# A minibinder for a bS18 alanine acetyltransferase

The target was [ribosomal protein bS18]-alanine N-acetyltransferase from Chromatiaceae.

Target sequence: MQRPRTEPALPLALGLRAMTERDVETVCAADRAAYEHPWTEGIFRDCLRVGYSCWVGELEGKIVAHAAMAVAVGECHILNLCIHPDWQGRGLGRRLLRHLMTFARTRRADSAFLEVRASNSRARALYASEGFCEIGQRPGYYPATKGREDAVVLARAL

Starting binder sequence: VDMEKVVEILKKAFKEKDEKKIMEALNIIAENADELTYEEKLRFASEIKDAWKKYFSGTKNEKIKKAYLYVQYLLLRDIINSKSQQ

Modelled complex:
């Protein structure tokens, strides 16, 4: 029998843990790298202060992913879900999304909701493949370089 | 619009499985959600969900499912915004 290779393999799954105040600068930097209109550090700190469920995903001790979600009246709202650009395209978004859905079920949420830019076809494809469906639109919900962009509102049963 | 009455009509329509009245009530609530207070949004979201779960959650009517979910989204999304700055 051949031993596994001596070279360490990268972990296949995110090391998921609760976000803390100490993570906010790093999380915000990742958000800025991923989005044209990123969240501010203040928004992330507000999420922590009001008790939203905020997560970071780590690979080899580095934060490569983050998310924020809220549960109200037994419904889950994913407010932010981000994979650092250097680690995108590797299935990490799906892993983080599935983690959030599992956690939402432990909080007895019946449904999950999110908004996504109408133009973000890759994220919309991911969400559709994970059972989200379009339930409505918010005209001009997002800022854009020229004016505003609509949000598509997606939901799934949990 | 008397939103208390619309919500009571919706709850009764769920129990009676009157799909026409369900859609009419859901549309009225969606159209007027912005006029509700924070307290009304919380209370109505809870009442509508309880009636949905008790009487109508097994429906195969996808149009009603989407309308119900959109009403819940509208009622609860503003609550989240009022807790945070945004």
């Amino acid at each position: 029998m051949q031993r596994p290779r001596t070279e360490p393999a990268l972990p296949l799954a995110l090391g998921l843990r609760a976000m803390t105040e100490r993570d906010v600068e790093t999380v915000c930097a990742a958000d800025r790298a991923a989005y044209e209109h990123p969240w501010t550090e203040g928004i992330f700190r507000d999420c922590l202060r009001v008790g939203y469920s905020c997560w970071v995903g780590e690979l080899e001790g580095k934060i490569v992913a983050h998310a924020a979600m809220a549960v109200a009246v037994g419904e889950c709202h994913i407010l932010n879900l981000c994979i650092h650009p250097d680690w995108q395209g590797r299935g990490l978004g799906r892993r983080l999304l599935r983690h959030l859905m599992t956690f939402a079920r432990t909080r007895r949420a019946d449904s999950a909701f999110l908004e996504v830019r109408a133009s973000n076809s890759r994220a919309r494809a991911l969400y559709a493949s994970e059972g989200f469906c379009e339930i409505g639109q918010r005209p001009g919900y997002y800022p854009a370089t020229k004016g505003r962009e609509d949000a598509v509102v997606l939901a799934r049963a949990l | 619009v008397d939103m208390e009455k619309v919500v009571e009509i919706l709850k009764k329509a769920f129990k009676e499985k009157d799909e026409k009245k369900i859609m009419e009530a859901l549309n009225i609530i969606a159209e007027n959600a912005d006029e509700l207070t924070y307290e009304e949004k919380l209370r109505f979201a809870s009442e509508i969900k309880d009636a949905w779960k008790k009487y109508f959650s097994g429906t195969k009517n996808e149009k009603i499912k989407k309308a119900y979910l959109y009403v819940q989204y509208l009622l609860l999304r503003d609550i989240i915004n009022s807790k945070s700055q945004q």

Every structure and effect reported here came from a computational model's prediction of the interface, not from measurement.

## The binder's third and fourth helices

The first trial made the swap Tyr70→Phe in binder helix 4, and predicted affinity rose. Both rings rested on target Ile135, Gly136 and Val153, but only tyrosine hydrogen-bonded to the backbone of target Gln137. That bond may not have repaid the cost of taking a hydroxyl out of water. The Phe70 variant became the working design.

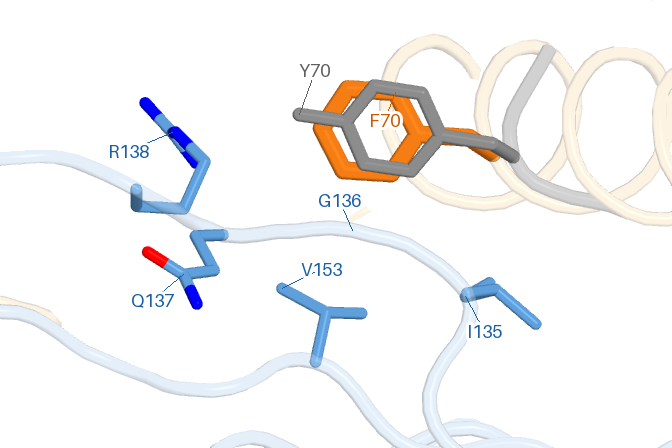
Tyr70→Phe, with the old side chain in gray, the new one in orange, and target residues including Ile135, Gln137 and Val153 in blue. Dashes in these pictures mark polar contacts in a single prediction; the text counts only contacts that most of the models share.

Lys49→Arg, in helix 3, was predicted to be very harmful and was dropped. Lysine had hydrogen-bonded to the backbone of target Val73 and Gly74 while forming salt bridges with target Glu75 and Asp110. Arginine kept both bridges but lost the bond to Gly74. Positive charge alone was apparently not enough, and the compact ammonium group probably fitted this loop better than a broad guanidinium.

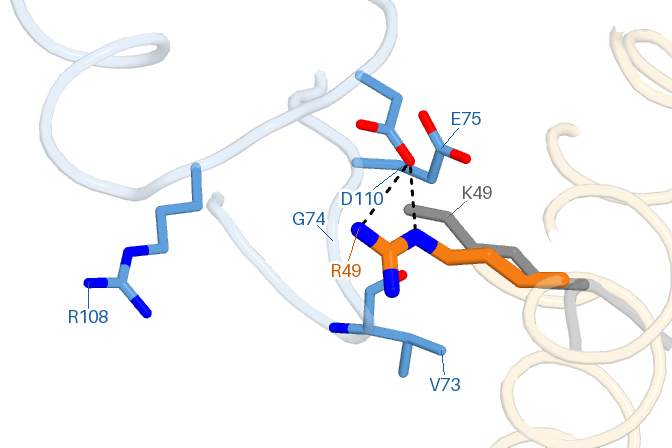
Lys49→Arg beside target Val73, Gly74, Glu75 and Asp110.

The next trial paired Lys49→Arg with Leu69→Lys. Predicted affinity fell steeply, and neither swap was kept. The model could not place this variant reliably, so its contacts were unknown. Binder Leu69 had lain against target Phe113 and Ile135, a nonpolar patch where a charge would plausibly be unwelcome, although the arginine had been very costly even alone.

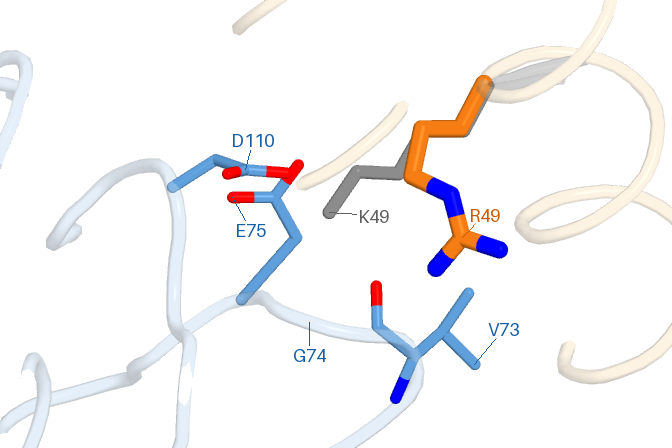
Lys49→Arg near target Val73, Glu75 and Asp110, with the variant laid onto the earlier design's pose.

## The helices and the C-terminal tail

With Ala45→Gly in helix 3 and Gln85→Asn in the tail, the design was much less likely to bind, by the model. Position 45 lost a light touch on target Val73, and position 85 grazed target Val50 instead of His37. The binder shifted, and its Lys49 stopped packing against target Asp110. Glycine may have loosened the helix, but the swaps were not tested separately, and both were discarded.

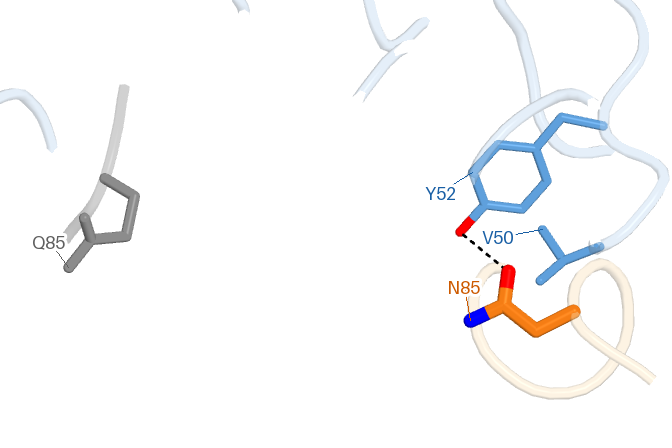
Gln85→Asn near target Val50 and Tyr52, with the old binder laid onto the new pose.

Leu74→Tyr, Ile80→Trp, Gln85→Val and Gln86→Ile together lowered predicted affinity sharply. Binder Tyr74 gave up the leucine's contact with target Arg138. In the tail, Trp80 reached target His77 and Phe113, Val85 settled against target Asp46, Cys47, Val50 and Tyr52, and Ile86 stayed on target Trp39 but lost a backbone hydrogen bond to target Arg117. The added nonpolar contacts seemingly did not offset the losses, and the working design stood.

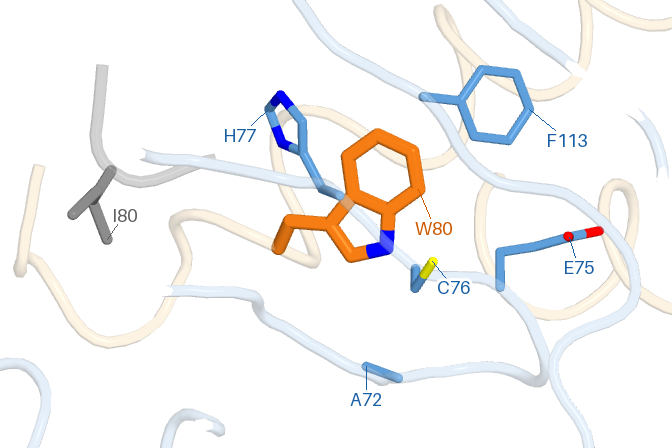
Ile80→Trp near target Glu75, His77 and Phe113, with the old binder laid onto the new pose.

A trial combining Ser46→Asp, Tyr68→Phe, Leu69→Phe and Leu74→Phe was predicted to be severely harmful and was set aside. No dependable arrangement of the complex emerged. Binder Ser46 and Tyr68 had only brushed the target, whereas the two leucines had met target Phe113, Ile135 and Arg138. Rigid rings in their place might have crowded helix 4, but no single swap could be blamed.

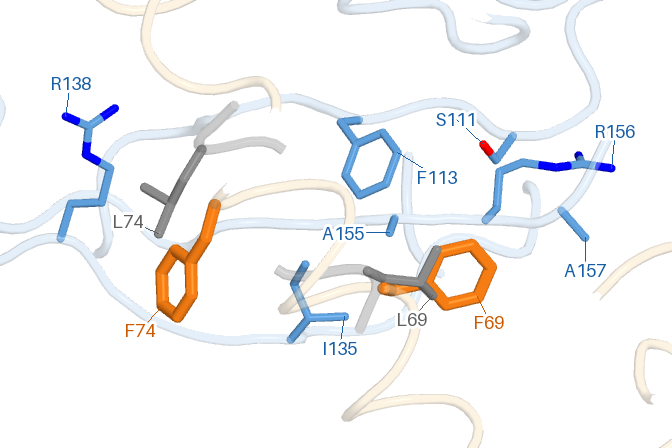
Leu69→Phe and Leu74→Phe with target Phe113, Ile135 and Arg138.

## The loop after helix 4

Predicted affinity fell with Leu42→Glu in helix 3 and Ile79→Thr in the loop, so neither was retained. Position 42 still only skimmed target Val73, position 79 still had no lasting partner, and binder Asp78 gained a contact with target Tyr52. These contacts did not explain the decline.

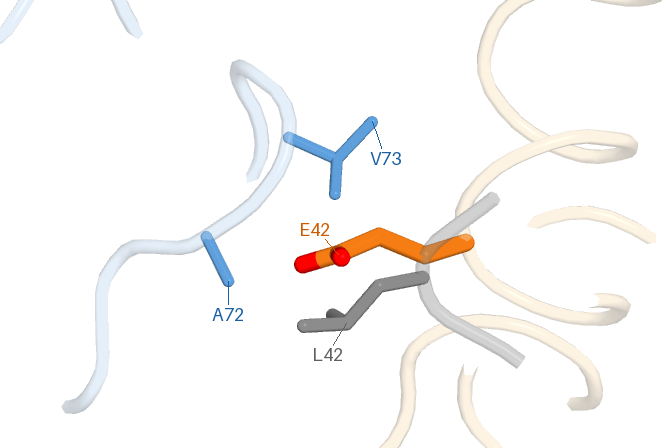
Leu42→Glu beside target Ala72 and Val73.

Asp78→Pro and Ile79→Pro made the design more likely to bind, by the model. In the working design Asp78 had made no persistent contact, but Pro78 nestled against target Tyr52, Ala70, His77 and Leu79, while binder Pro79 lightly touched the same tyrosine. A small nonpolar ring probably suited this largely hydrophobic patch better than a carboxylate, and consecutive prolines may also have stiffened the loop. Both were carried forward.

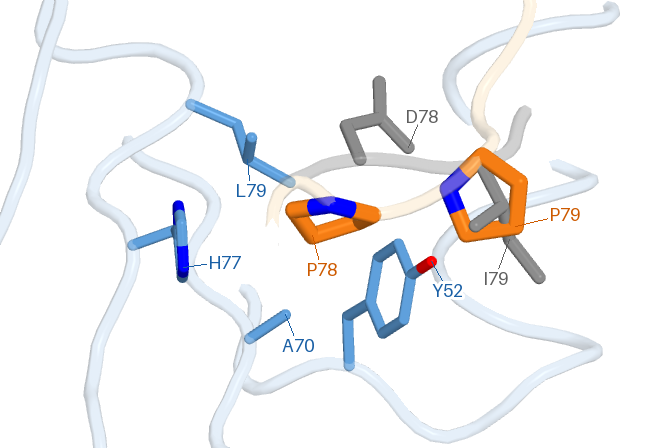
Asp78→Pro and Ile79→Pro with target Tyr52, Ala70, His77 and Leu79.

## Helix 4 across the target's strands

When Tyr73→Ser was tried with Leu76→Lys, predicted affinity dropped far below that of the working design. Binder Tyr73 had spanned target His77, Phe113, Glu115, Arg138 and Val153, hydrogen-bonding to the glutamate and arginine. Serine reached only Phe113. Binder Lys76 formed a salt bridge with target Glu75 but lost the leucine's contact with target Val73.

Elsewhere, binder Asp34 gained a salt bridge to target Arg138, while binder Lys49 lost its bonds to target Val73 and Glu75, and binder Lys53 its bridge to target Asp110. Removing the ring probably left a gap, and the new lysine may have competed with Lys49. Neither swap was kept.

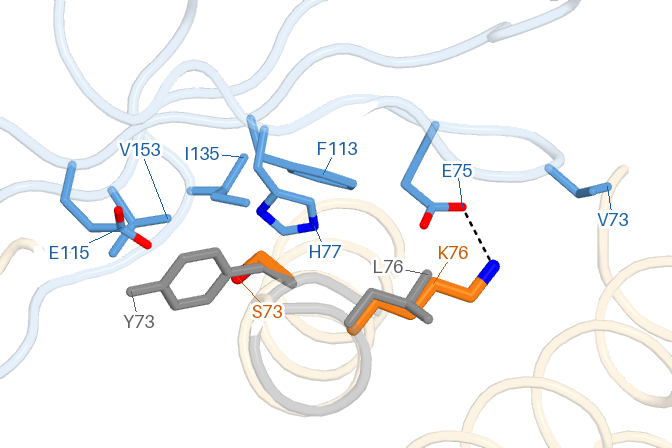
Tyr73→Ser and Leu76→Lys with target Val73, Glu75, Phe113 and Glu115.

Gln72→Leu, Leu76→Thr, Lys83→Glu and Gln85→Leu were predicted to be helpful as a group, and all four joined the working design. Position 72 moved from target Phe113 to Glu75. Binder Thr76 preserved the packing against target Val73 and Glu75 and added side-chain and backbone hydrogen bonds to target His77. Binder Arg77 gained contacts with target His77 and Leu79, as did binder Ala45 with target Val73.

Tail positions 83 and 85 let go of the target, giving up hydrogen bonds and packing but also ending a close approach between binder Lys83 and the like-charged target Arg148. Better seating of helix 4 may have outweighed those lost contacts, although no swap could be credited alone.

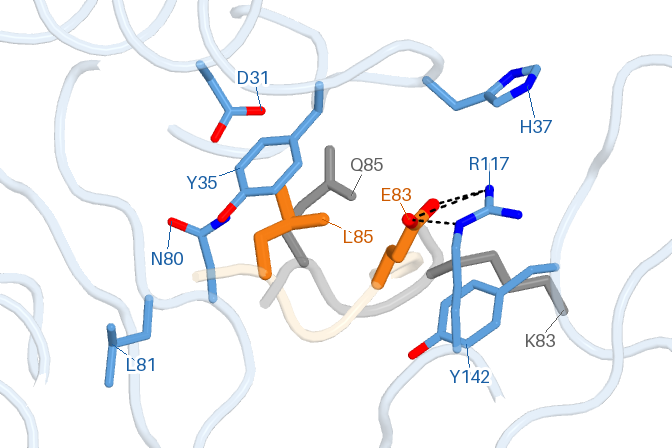
Gln85→Leu and Lys83→Glu with target Asp31, Tyr35, His37 and Tyr142.

The combination of Lys49→His, Lys66→Asn, Leu72→Phe and Glu83→Tyr reduced predicted affinity and was not adopted. Binder Phe72 added a contact with target Phe113, and binder Tyr83 reached target Tyr141 and Tyr142. However, binder His49, shorter than lysine and mostly neutral, kept none of its bonds. Binder Asn66 only grazed target Glu134 and Ile135, and binder Lys53 lost its salt bridge. The new aromatic contacts apparently could not replace the polar network of helix 3.

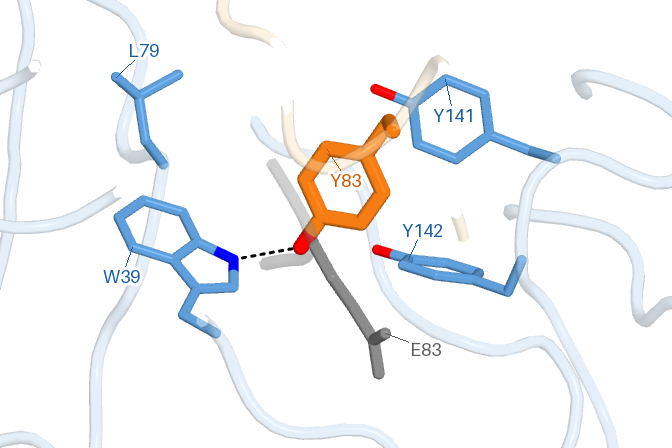
Glu83→Tyr near target Trp39, Tyr141 and Tyr142, with the old binder laid onto the new pose.

By the model, Leu69→Ile, Leu72→Arg, Tyr73→Trp and Ser82→Ile left the design less likely to bind. Binder Ile69 kept the leucine's partners, binder Arg72 bonded to target Glu75 and Ser111, and binder Ile82 found target Trp39. Binder Trp73 covered the same residues as tyrosine but lacked its hydrogen bond to target Arg138. Binder Lys49 also lost its bond to target Gly74, and binder Phe70 slipped off target Val153, suggesting that the bulkier residues disturbed the fit. The working design was unchanged.

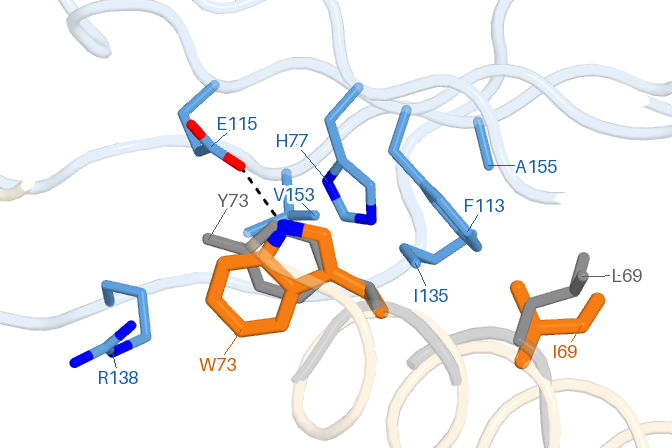
Tyr73→Trp and Leu69→Ile with target Phe113, Glu115, Ile135 and Arg138.

## The tip and base of the tail

Leu85→Trp and Gln86→Met were predicted to be harmless but of no clear benefit, and they were left out. Neither original residue had a stable partner. Tryptophan merely brushed target Ile43 and methionine stayed free, consistent with a chain end that contributed little in this design.

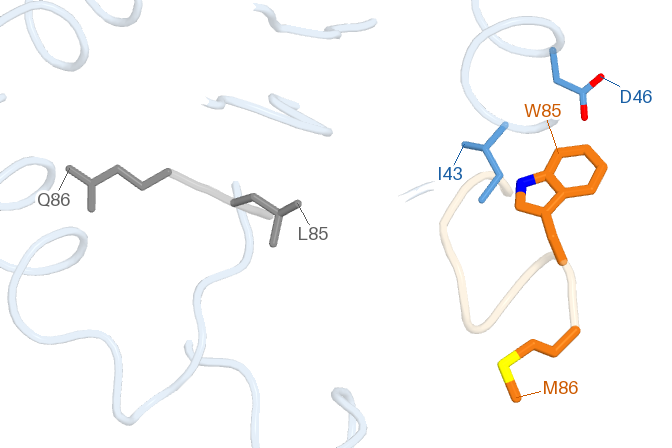
Leu85→Trp and Gln86→Met near target Ile43 and Asp46, with the old binder laid onto the new pose.

Thr76→Gly, at the end of helix 4, lowered predicted affinity. The backbone hydrogen bond to target His77 survived, but the side-chain bond disappeared along with the packing against target Val73 and Glu75. Binder Ala45, Lys49 and Leu72 also lost packing, though binder Arg77 and Pro78 gained some. This single swap suggested that the threonine side chain itself mattered, and Thr76 stayed.

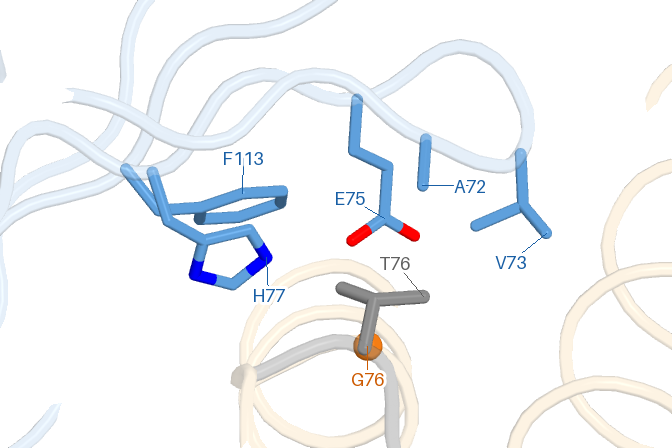
Thr76→Gly beside target Val73, Glu75 and His77.

With Thr76→Asn and Pro78→Ser, predicted affinity fell heavily, and the pair was rejected. Binder Asn76 made no hydrogen bond to target His77 and scarcely reached target Glu75. Binder Ser78 stayed against target Tyr52 and Leu79, even hydrogen-bonding to the tyrosine, but left target His77, to which binder Arg77 also lost its backbone bond. A looser hold around that histidine was a plausible cause.

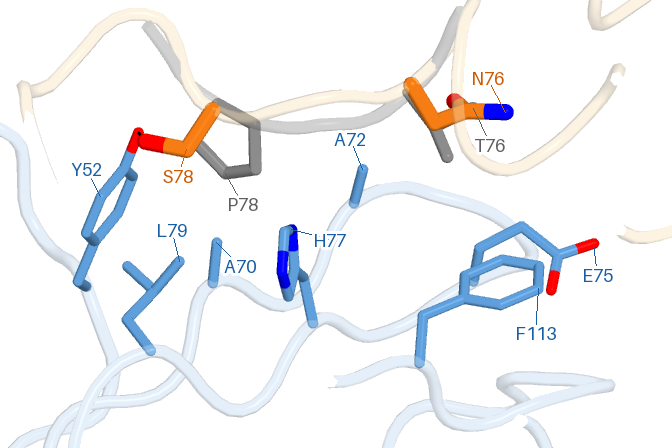
Pro78→Ser and Thr76→Asn with target Tyr52, Glu75, His77 and Leu79.

## The interface as a whole

The best design in the series carried Tyr70→Phe, Gln72→Leu, Leu76→Thr, Asp78→Pro, Ile79→Pro, Lys83→Glu and Gln85→Leu. By the model, it was far more likely to bind than the starting design, and its interface was predicted with confidence.

Final binder sequence: VDMEKVVEILKKAFKEKDEKKIMEALNIIAENADELTYEEKLRFASEIKDAWKKYFSGTKNEKIKKAYLFVLYLLTRPPINSESLQ

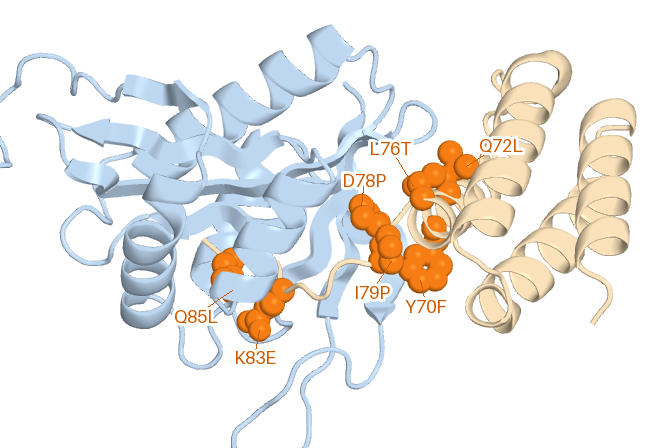
The whole final complex, with the target in pale blue, the binder in pale orange and the side chains that differ from the start as orange spheres.

On binder helix 3, the predictions favored lysine at position 49, bonded to the target's Val73–Gly74 backbone and to its Glu75 and Asp110, with binder Lys53 in support. On helix 4, they favored nonpolar Leu69 and Phe70 around target Ile135, and a tyrosine at position 73 that combined broad packing with hydrogen bonds to target Glu115 and Arg138. Around target His77, they favored a threonine at binder position 76, able both to pack and to hydrogen-bond, followed by Arg77 paired with target Glu115 and a compact, nonpolar Pro78.

The predictions argued against replacing Lys49, even with arginine, and against removing the side chain of Thr76. Less directly, since the swaps came in groups, they disfavored charge or an aromatic ring at position 69, rings at 74, a smaller or larger residue at 73, and serine at 78. Extra hydrophobic bulk at the tip of the tail brought no predicted gain on its own.